Target, thioredoxin from Tritrichomonas foetus: MNLDNFIDFNENKEKITEKIKSTNGLVVVDFMSPTCSDCRRLAAGLPSVVKAHPDVLFLAVDVSKVETARDDWDIQHIPDVRFYKGSAEHIATIVEGLANQVEEKIRELK

Starting binder, a nanobody: QVQLQESGGGLVQAGGSLRLSCAASGSGVSSYVLGWYRQAPGKEREFVAGITRRGYTKYADSVKGRFTISRDNDTVYLQMNSLKPEDTAVYYCAADSAIYTPRAEFVKYWGQGTQVTVSS

Co-folded model of the target and the binder:
């Protein structure tokens, strides 16, 4: 199985919002940094979640590469995982969470 | 299963203060975000504040600067200062994996609620 439902999407807010609004179904956006230990812990568990939910789009946004992201998205703690469904307004936020918590929320929001 | 029990509601004059408490119990409760929602008559239940086990907090814009959420293990508190008549609502304790879940139907656990009435 390929992972076409996981994208490294280091884009500005306008492009991320466009991607969210153009996607039919749940979109999960992980605002992260590869040097953040909590982010690495989440990332270690995400592949099985991505594989288990091919109908969900996962976007990874590296806040060290998108320097405006913290201000544009009001991010104070990472990993900051936001859930979207058909709108620019997120329907949940998990901060400093683990992959099992992300998957539990996916099941609740489908 | 998580169980939530609110207390501390009541009648208060505008400009006054109240402190709500919620005791959480049950399996897995230590890993949940604890928080508060409120529901005014004829309105949908809305997010007020949440706090993670590690102490990260989030507030609705309408209460920011007036309300303070705090947590001692599995007990969560809401200190409400500078109360306004529009703060009148039933306040619900909530437990969920997410710090912010604006649509109440996606919140995992609820308390029974405690009435807060702010008179002008």
């Amino acid at each position: 199985m390929n992972l076409d439902n996981f994208i490294d999407f280091n884009e500005n807010k306008e492009k991320i919002t466009e991607k969210i609004k153009s996607t039919n179904g749940l979109v999960v956006v992980d605002f992260m940094s590869p040097t953040c230990s909590d982010c690495r812990r989440l990332a270690a568990g995400l592949p099985s979640v991505v594989k288990a939910h091919p109908d969900v789009l996962f976007l990874a946004v590296d806040v060290s590469k998108v320097e405006t992201a913290r201000d544009d998205w009001d991010i104070q703690h990472i990993p900051d995982v936001r859930f979207y469904k058909g709108s620019a307004e997120h329907i949940a936020t998990i901060v400093e969470g683990l992959a099992n918590q992300v998957e539990e929320k996916i099941r609740e929001l489908k | 299963q998580v169980q939530l029990q609110e207390s501390g509601g009541g009648l208060v004059q505008a400009g006054g203060s109240l402190r709500l408490s919620c005791a959480a119990s049950g399996s897995g409760v230590s890993s949940y975000v604890l928080g508060w929602y409120r529901q005014a008559p004829g309105k949908e239940r809305e997010f007020v504040a949440g706090i993670t086990r590690r102490g990260y907090t989030k507030y609705a814009d309408s209460v920011k600067g007036r309300f303070t959420i705090s947590r001692d293990n599995d007990t969560v508190y809401l200190q409400m200062n500078s109360l306004k008549p529009e703060d009148t609502a039933v306040y619900y304790c909530a437990a969920d994996s997410a710090i912010y879940t604006p649509r109440a139907e996606f919140v995992k656990y609820w308390g029974q609620g405690t009435q807060v009435t702010v008179s002008s």

Residues are numbered sequentially along each chain, not by an antibody scheme. All structures and binding outcomes here are computed predictions, untested by experiment.

The site centres on a target strand running from I91 to V95, and a helix carrying E104, K105, E108 and L109. In the binder's CDR3 loop, I99 and Y100 pair their backbones with target T93, while P102 rests on target I91. Along the helix, binder D96 forms a salt bridge with target K105, binder F106 lies against target L109, and binder K108 bridges to target E104 and E108. In CDR2, R54 pairs with target D38 and E96, and Y56 covers target H77 and V95.

Each mutant is made from the best design so far, called the template, and compared with it.

## Mutant 1: Y56L and I99S

The binder bearing Y56L and I99S is predicted to stick to the target worse than the template. Leucine only grazes target H77 and V95, which the tyrosine covers. Serine keeps the backbone bond to target T93 and adds a hydrogen bond to the V95 backbone, but no longer packs against T93. Either loss of packing could be responsible.

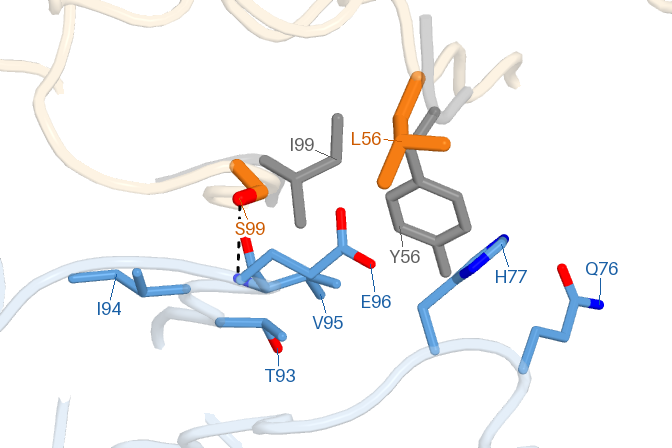
I99S and Y56L, with old side chains gray, new ones orange, and target residues, including H77, T93 and V95, blue. Dashes in these pictures mark polar contacts in a single prediction; some don't hold up in repeat predictions, and the text doesn't count them.

## Mutant 2: Y56H and Y100N

Against the target, the Y56H/Y100N variant performs worse than the template in the prediction. Histidine stays against target H77 and hydrogen-bonds to E96, but leaves V95. Asparagine preserves the backbone pairing with target T93 while giving up H90. The new polar bond apparently does not repay the loss of the tyrosine rings.

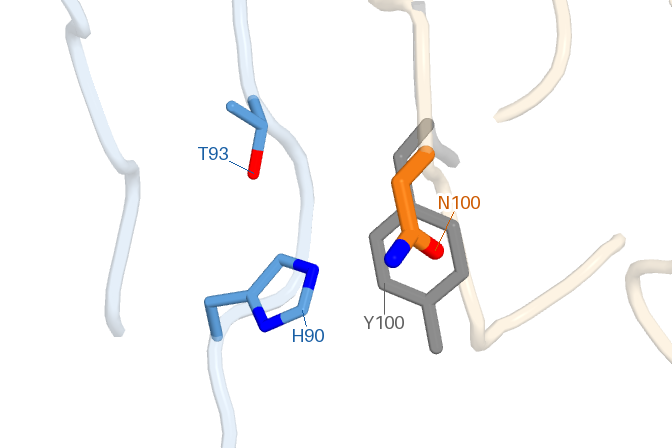
Y100N beside target H90 and T93.

## Mutant 3: A98L and P102F

With A98L and P102F, the result is a far looser predicted binder than the template. The original alanine sits lightly against target A92, T93, I94 and K105, and the proline against I91. The mutant cannot be placed reliably, so crowding by the larger side chains is only a conjecture.

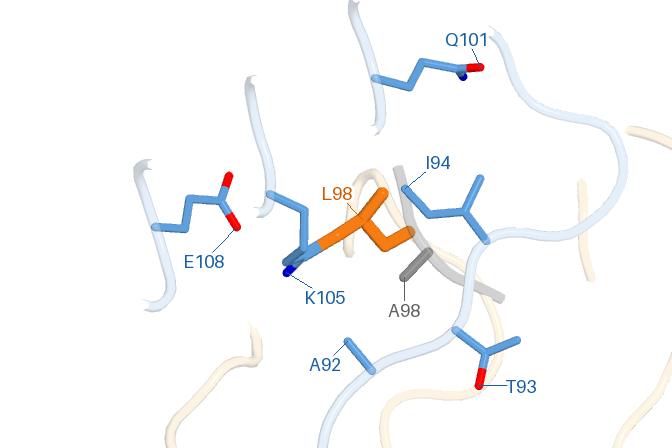
A98L among target A92, T93, I94 and K105.

## Mutant 4: A98V

The binder bearing A98V is expected to hold the target less well than the template. Valine packs against target A92, T93 and K105, which alanine only brushes. However, binder I99 loses target V95, and salt bridges to target E96 and E108 disappear. Filling this space seems to displace neighbouring contacts.

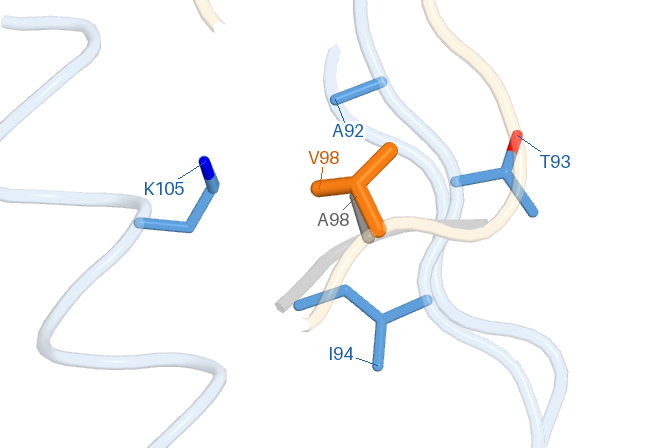
A98V with target A92, T93, I94 and K105.

## Mutant 5: A98N

The A98N variant is computed to perform far worse than the template, and yields no dependable binding geometry. Asparagine plausibly brings both excess bulk and an unsatisfied polar group between the target's strand and K105.

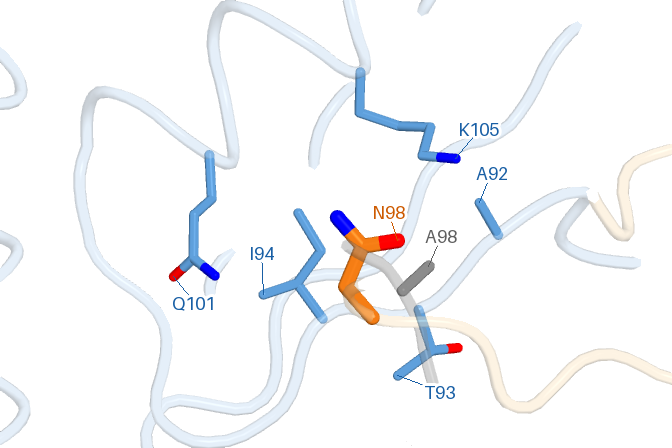
A98N near target A92, T93, I94, Q101 and K105.

## Mutant 6: R54Y

Next comes R54Y, which gives a far looser predicted binder than the template. Arginine's salt bridges to target D38 and E96 vanish, and tyrosine scarcely reaches E96. A neutral ring is probably a poor substitute for a positive charge facing carboxylates.

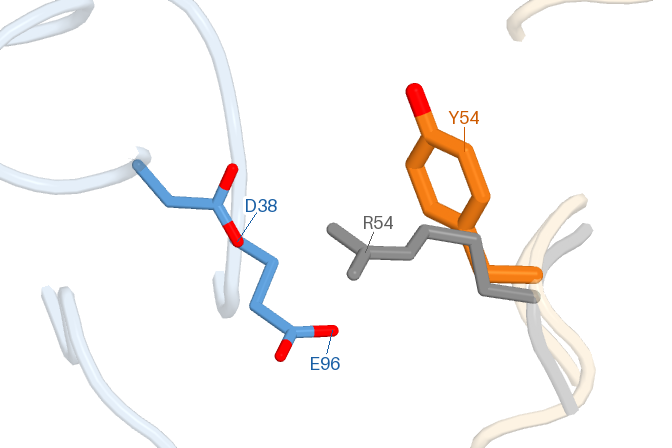
R54Y with target D38 and E96.

## Mutant 7: Y100K and F106Y

Carrying Y100K and F106Y, the binder is modelled as sticking less well than the template. Lysine retains the backbone bond to target T93 but loses the ring's packing against H90. Binder Y106 keeps phenylalanine's contacts with target K105 and L109. Suspicion therefore falls on Y100K, although neither mutation is tested alone.

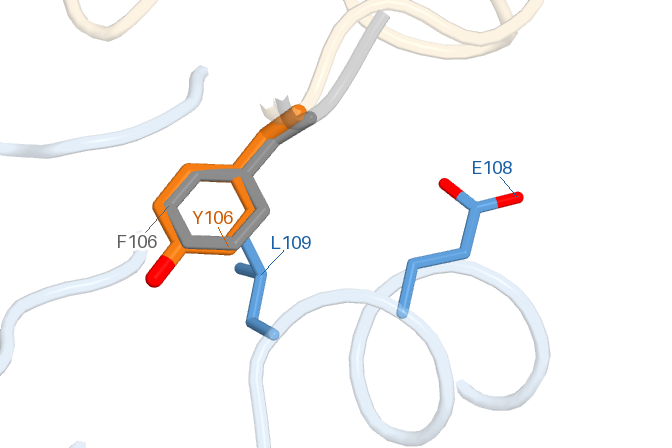
F106Y beside target E108 and L109.

## Mutant 8: A98T

The A98T variant performs far worse than the template in the prediction, and no trustworthy complex emerges. Threonine is about the size of valine, which costs less here. The comparison suggests that burying a hydroxyl in place of the alanine adds a penalty beyond bulk.

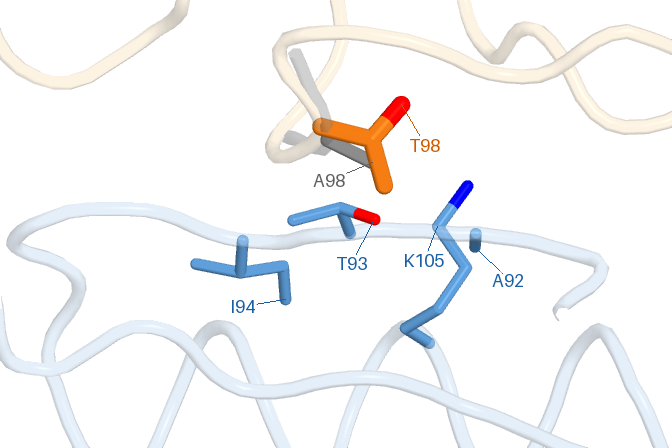
A98T among target A92, T93, I94 and K105.

## Mutant 9: R54K

With R54K, the predicted binding is about as tight as the template's. Lysine keeps the salt bridge to target D38 and drops the one to E96. Taken with R54Y, this suggests that a positive charge reaching D38 is what counts. The template retains arginine.

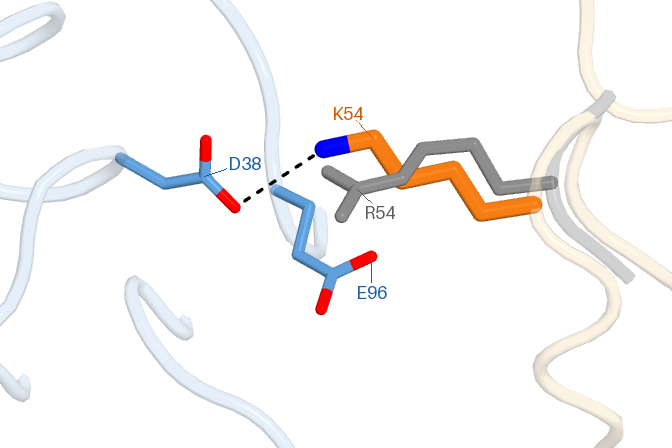
R54K with target D38 and E96.

## Mutant 10: Y32F and A98H

The binder bearing Y32F and A98H is predicted to stick far worse than the template, and its placement is uncertain. The original Y32 hardly meets target E104, whereas binder position 98 has repeatedly resisted enlargement. Histidine is thus the likelier cause.

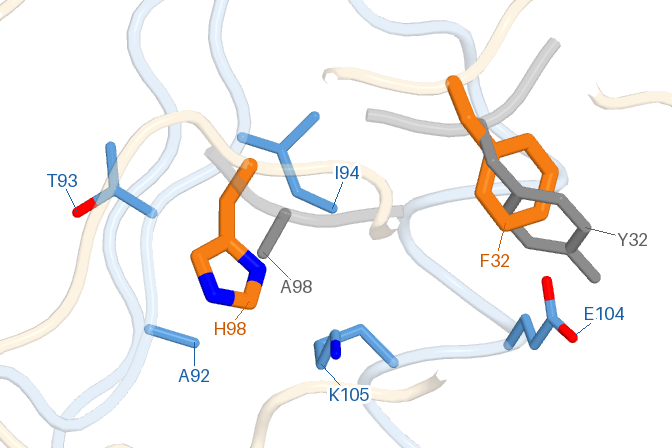
A98H and Y32F with target A92, T93, I94, E104 and K105.

## Mutant 11: K108H

Against the target, the K108H variant is computed to perform worse than the template. Histidine packs against and hydrogen-bonds to target E104 and E108, replacing lysine's salt bridges. Being mostly neutral, it probably complements this acidic patch less well.

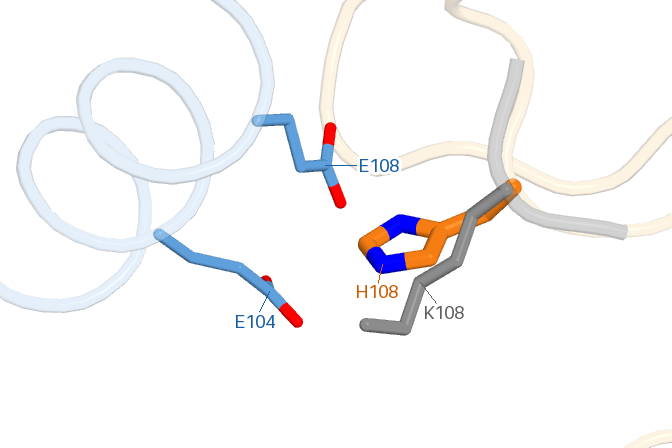
K108H beside target E104 and E108.

## Mutant 12: Y100K and K108R

Combining Y100K and K108R gives a far looser predicted binder than the template. The mutations remove the ring lying against target H90 and reshape the charged group facing target E104 and E108. With no reliable model of the complex, contacts cannot explain the size of the loss.

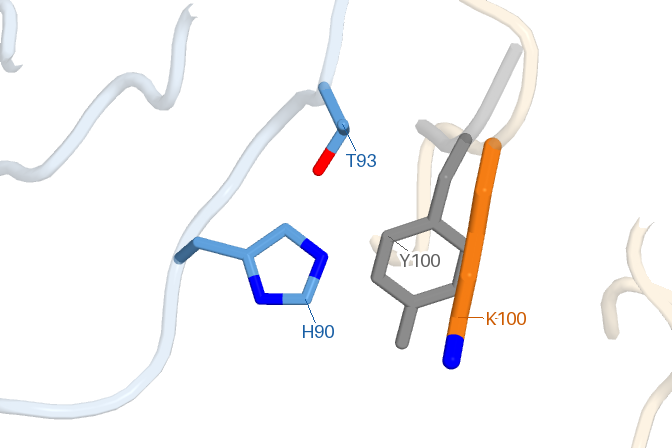
Y100K near target H90 and T93.

## Mutant 13: Y56S and P102S

The binder bearing Y56S and P102S is predicted to stick better than the template. Binder S56 still touches target H77 and exchanges packing against V95 for a hydrogen bond to E96. Binder S102 makes a backbone-to-backbone hydrogen bond with target I91, where proline only packs. Proline lacks an amide hydrogen, so replacing it may extend the strand pairing, though credit cannot be divided between the mutations. Both enter the template, despite lost packing at binder I99.

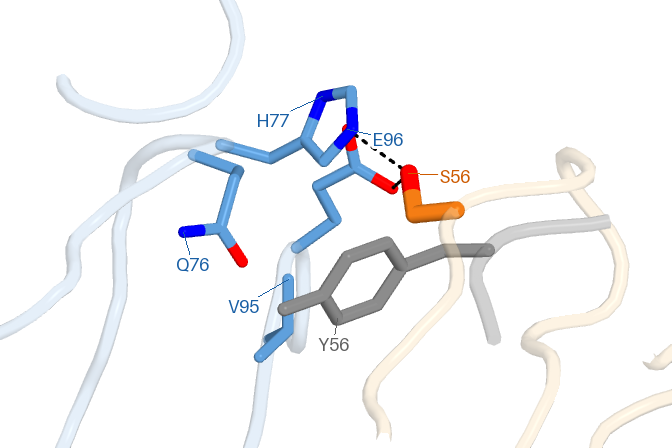
Y56S with target Q76, H77, V95 and E96.

## Mutant 14: S56Y and S97M

The S56Y/S97M variant is expected to perform worse than the new template. The restored tyrosine touches target H77 but lacks serine's hydrogen bond to E96. Methionine lies against target Q101, as S97 does. The lost bond, methionine's bulk or both may account for the decline.

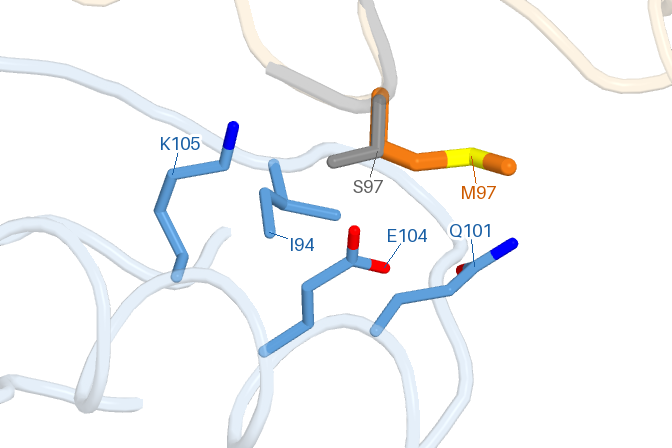
S97M near target I94, Q101, E104 and K105.

## Mutant 15: S56I and I99L

With S56I and I99L, the modelled binder is about as tight as the template. Isoleucine trades the hydrogen bond to target E96 for packing across H77, V95 and E96. Leucine keeps the backbone bond to target T93 and reaches V95. Gains and losses appear to balance, and neither mutation is kept.

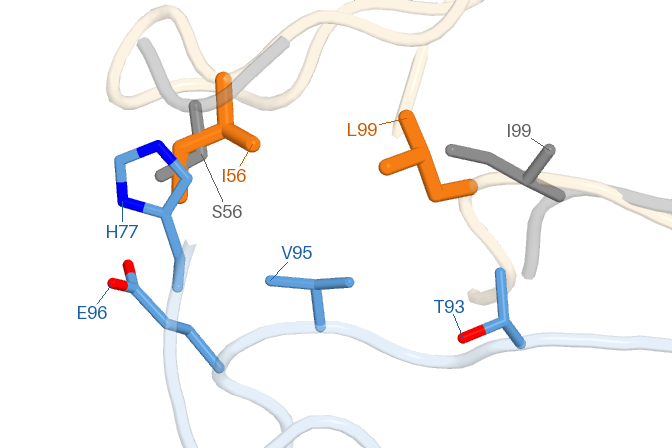
S56I and I99L with target H77, T93, V95 and E96.

## Mutant 16: T57P

The binder bearing T57P is predicted to hold the target better than the template. Threonine only skims target Q76 and proline only skims H77, so direct contacts do not explain the gain. Proline may steady CDR2 by restricting its backbone. T57P is carried forward.

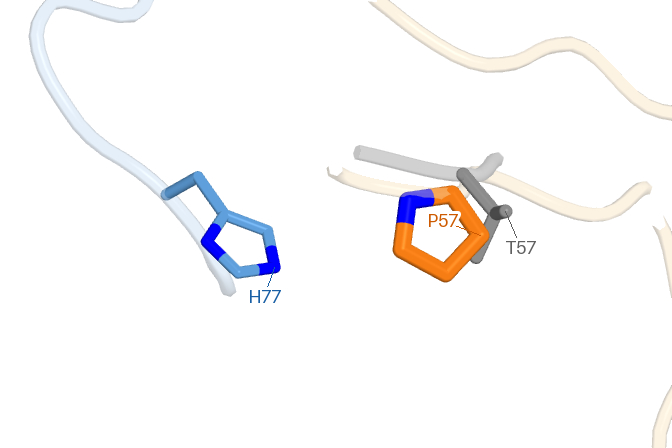
T57P beside target H77.

## Mutant 17: Y32K and V33A

The Y32K/V33A variant performs better than the template in the prediction. Neither original residue contacts this template's target steadily, and afterwards lysine only grazes target E104 while alanine stays clear. Nearby, however, binder S31 gains a backbone hydrogen bond to target Q101, and binder S97 bonds to target E104. The benefit may come from loop adjustment or from added positive charge near the acidic patch. Both mutations join the template.

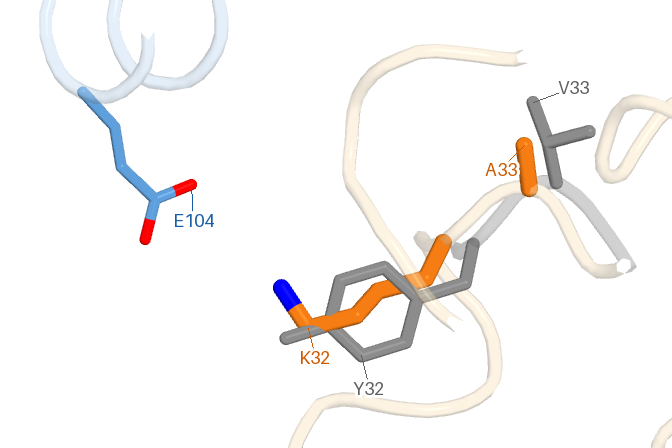
Y32K and V33A with target E104.

## Mutant 18: I99L and F106Q

Introducing I99L and F106Q gives a far looser predicted binder than the template. Both positions keep their backbone hydrogen bonds, but leucine loses packing against target T93 and V95, and glutamine loses phenylalanine's contacts with target I91 and L109. Since I99L is tolerated in mutant 15, F106Q is the stronger suspect, although the backgrounds differ. Both are discarded.

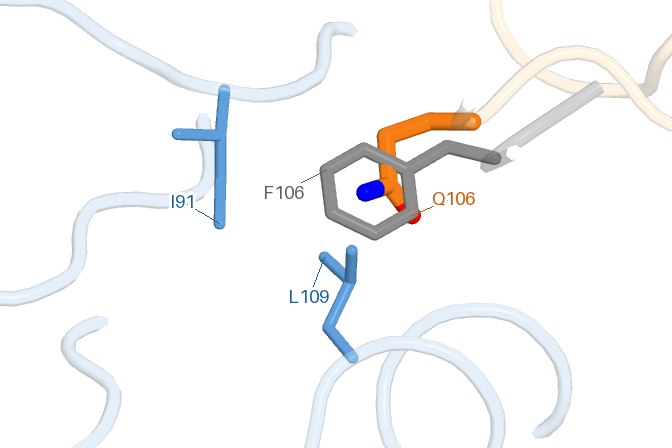
F106Q beside target I91 and L109.

## The resulting design

The best design is mutant 17, which carries Y32K, V33A, Y56S, T57P and P102S and is predicted to bind far better than the starting nanobody.

Its sequence: QVQLQESGGGLVQAGGSLRLSCAASGSGVSSKALGWYRQAPGKEREFVAGITRRGSPKYADSVKGRFTISRDNDTVYLQMNSLKPEDTAVYYCAADSAIYTSRAEFVKYWGQGTQVTVSS

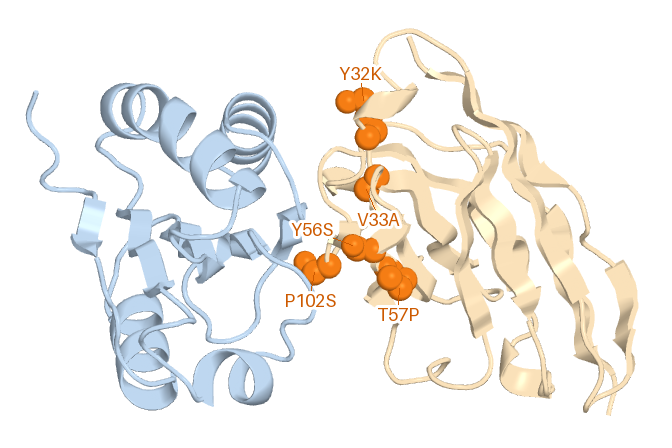
The whole final complex, with the target pale blue, the binder pale orange, and side chains that differ from the start as orange spheres.

## What the target wants

The predictions favor a CDR3 that pairs its backbone with the target strand, through binder positions 99 and 100 at T93 and position 102 at I91. Backbone bonds alone appear insufficient. The best design surrounds them with nonpolar packing: binder I99 on target T93 and V95, binder Y100 on target H90, and binder F106 on target I91 and L109. These preferences are inferred from paired mutations.

On the flanks, the predictions favor arginine or lysine at binder position 54, facing target D38, and lysine at binder position 108, facing target E104. Proline is favored at binder position 57, while S56 with S102, and K32 with A33, are supported only as pairs.

The changes to avoid in the binder are removing the charge at 54 or 108, replacing the rings at 100 or 106 with polar chains, and enlarging A98, where every substitution tried is predicted to weaken binding.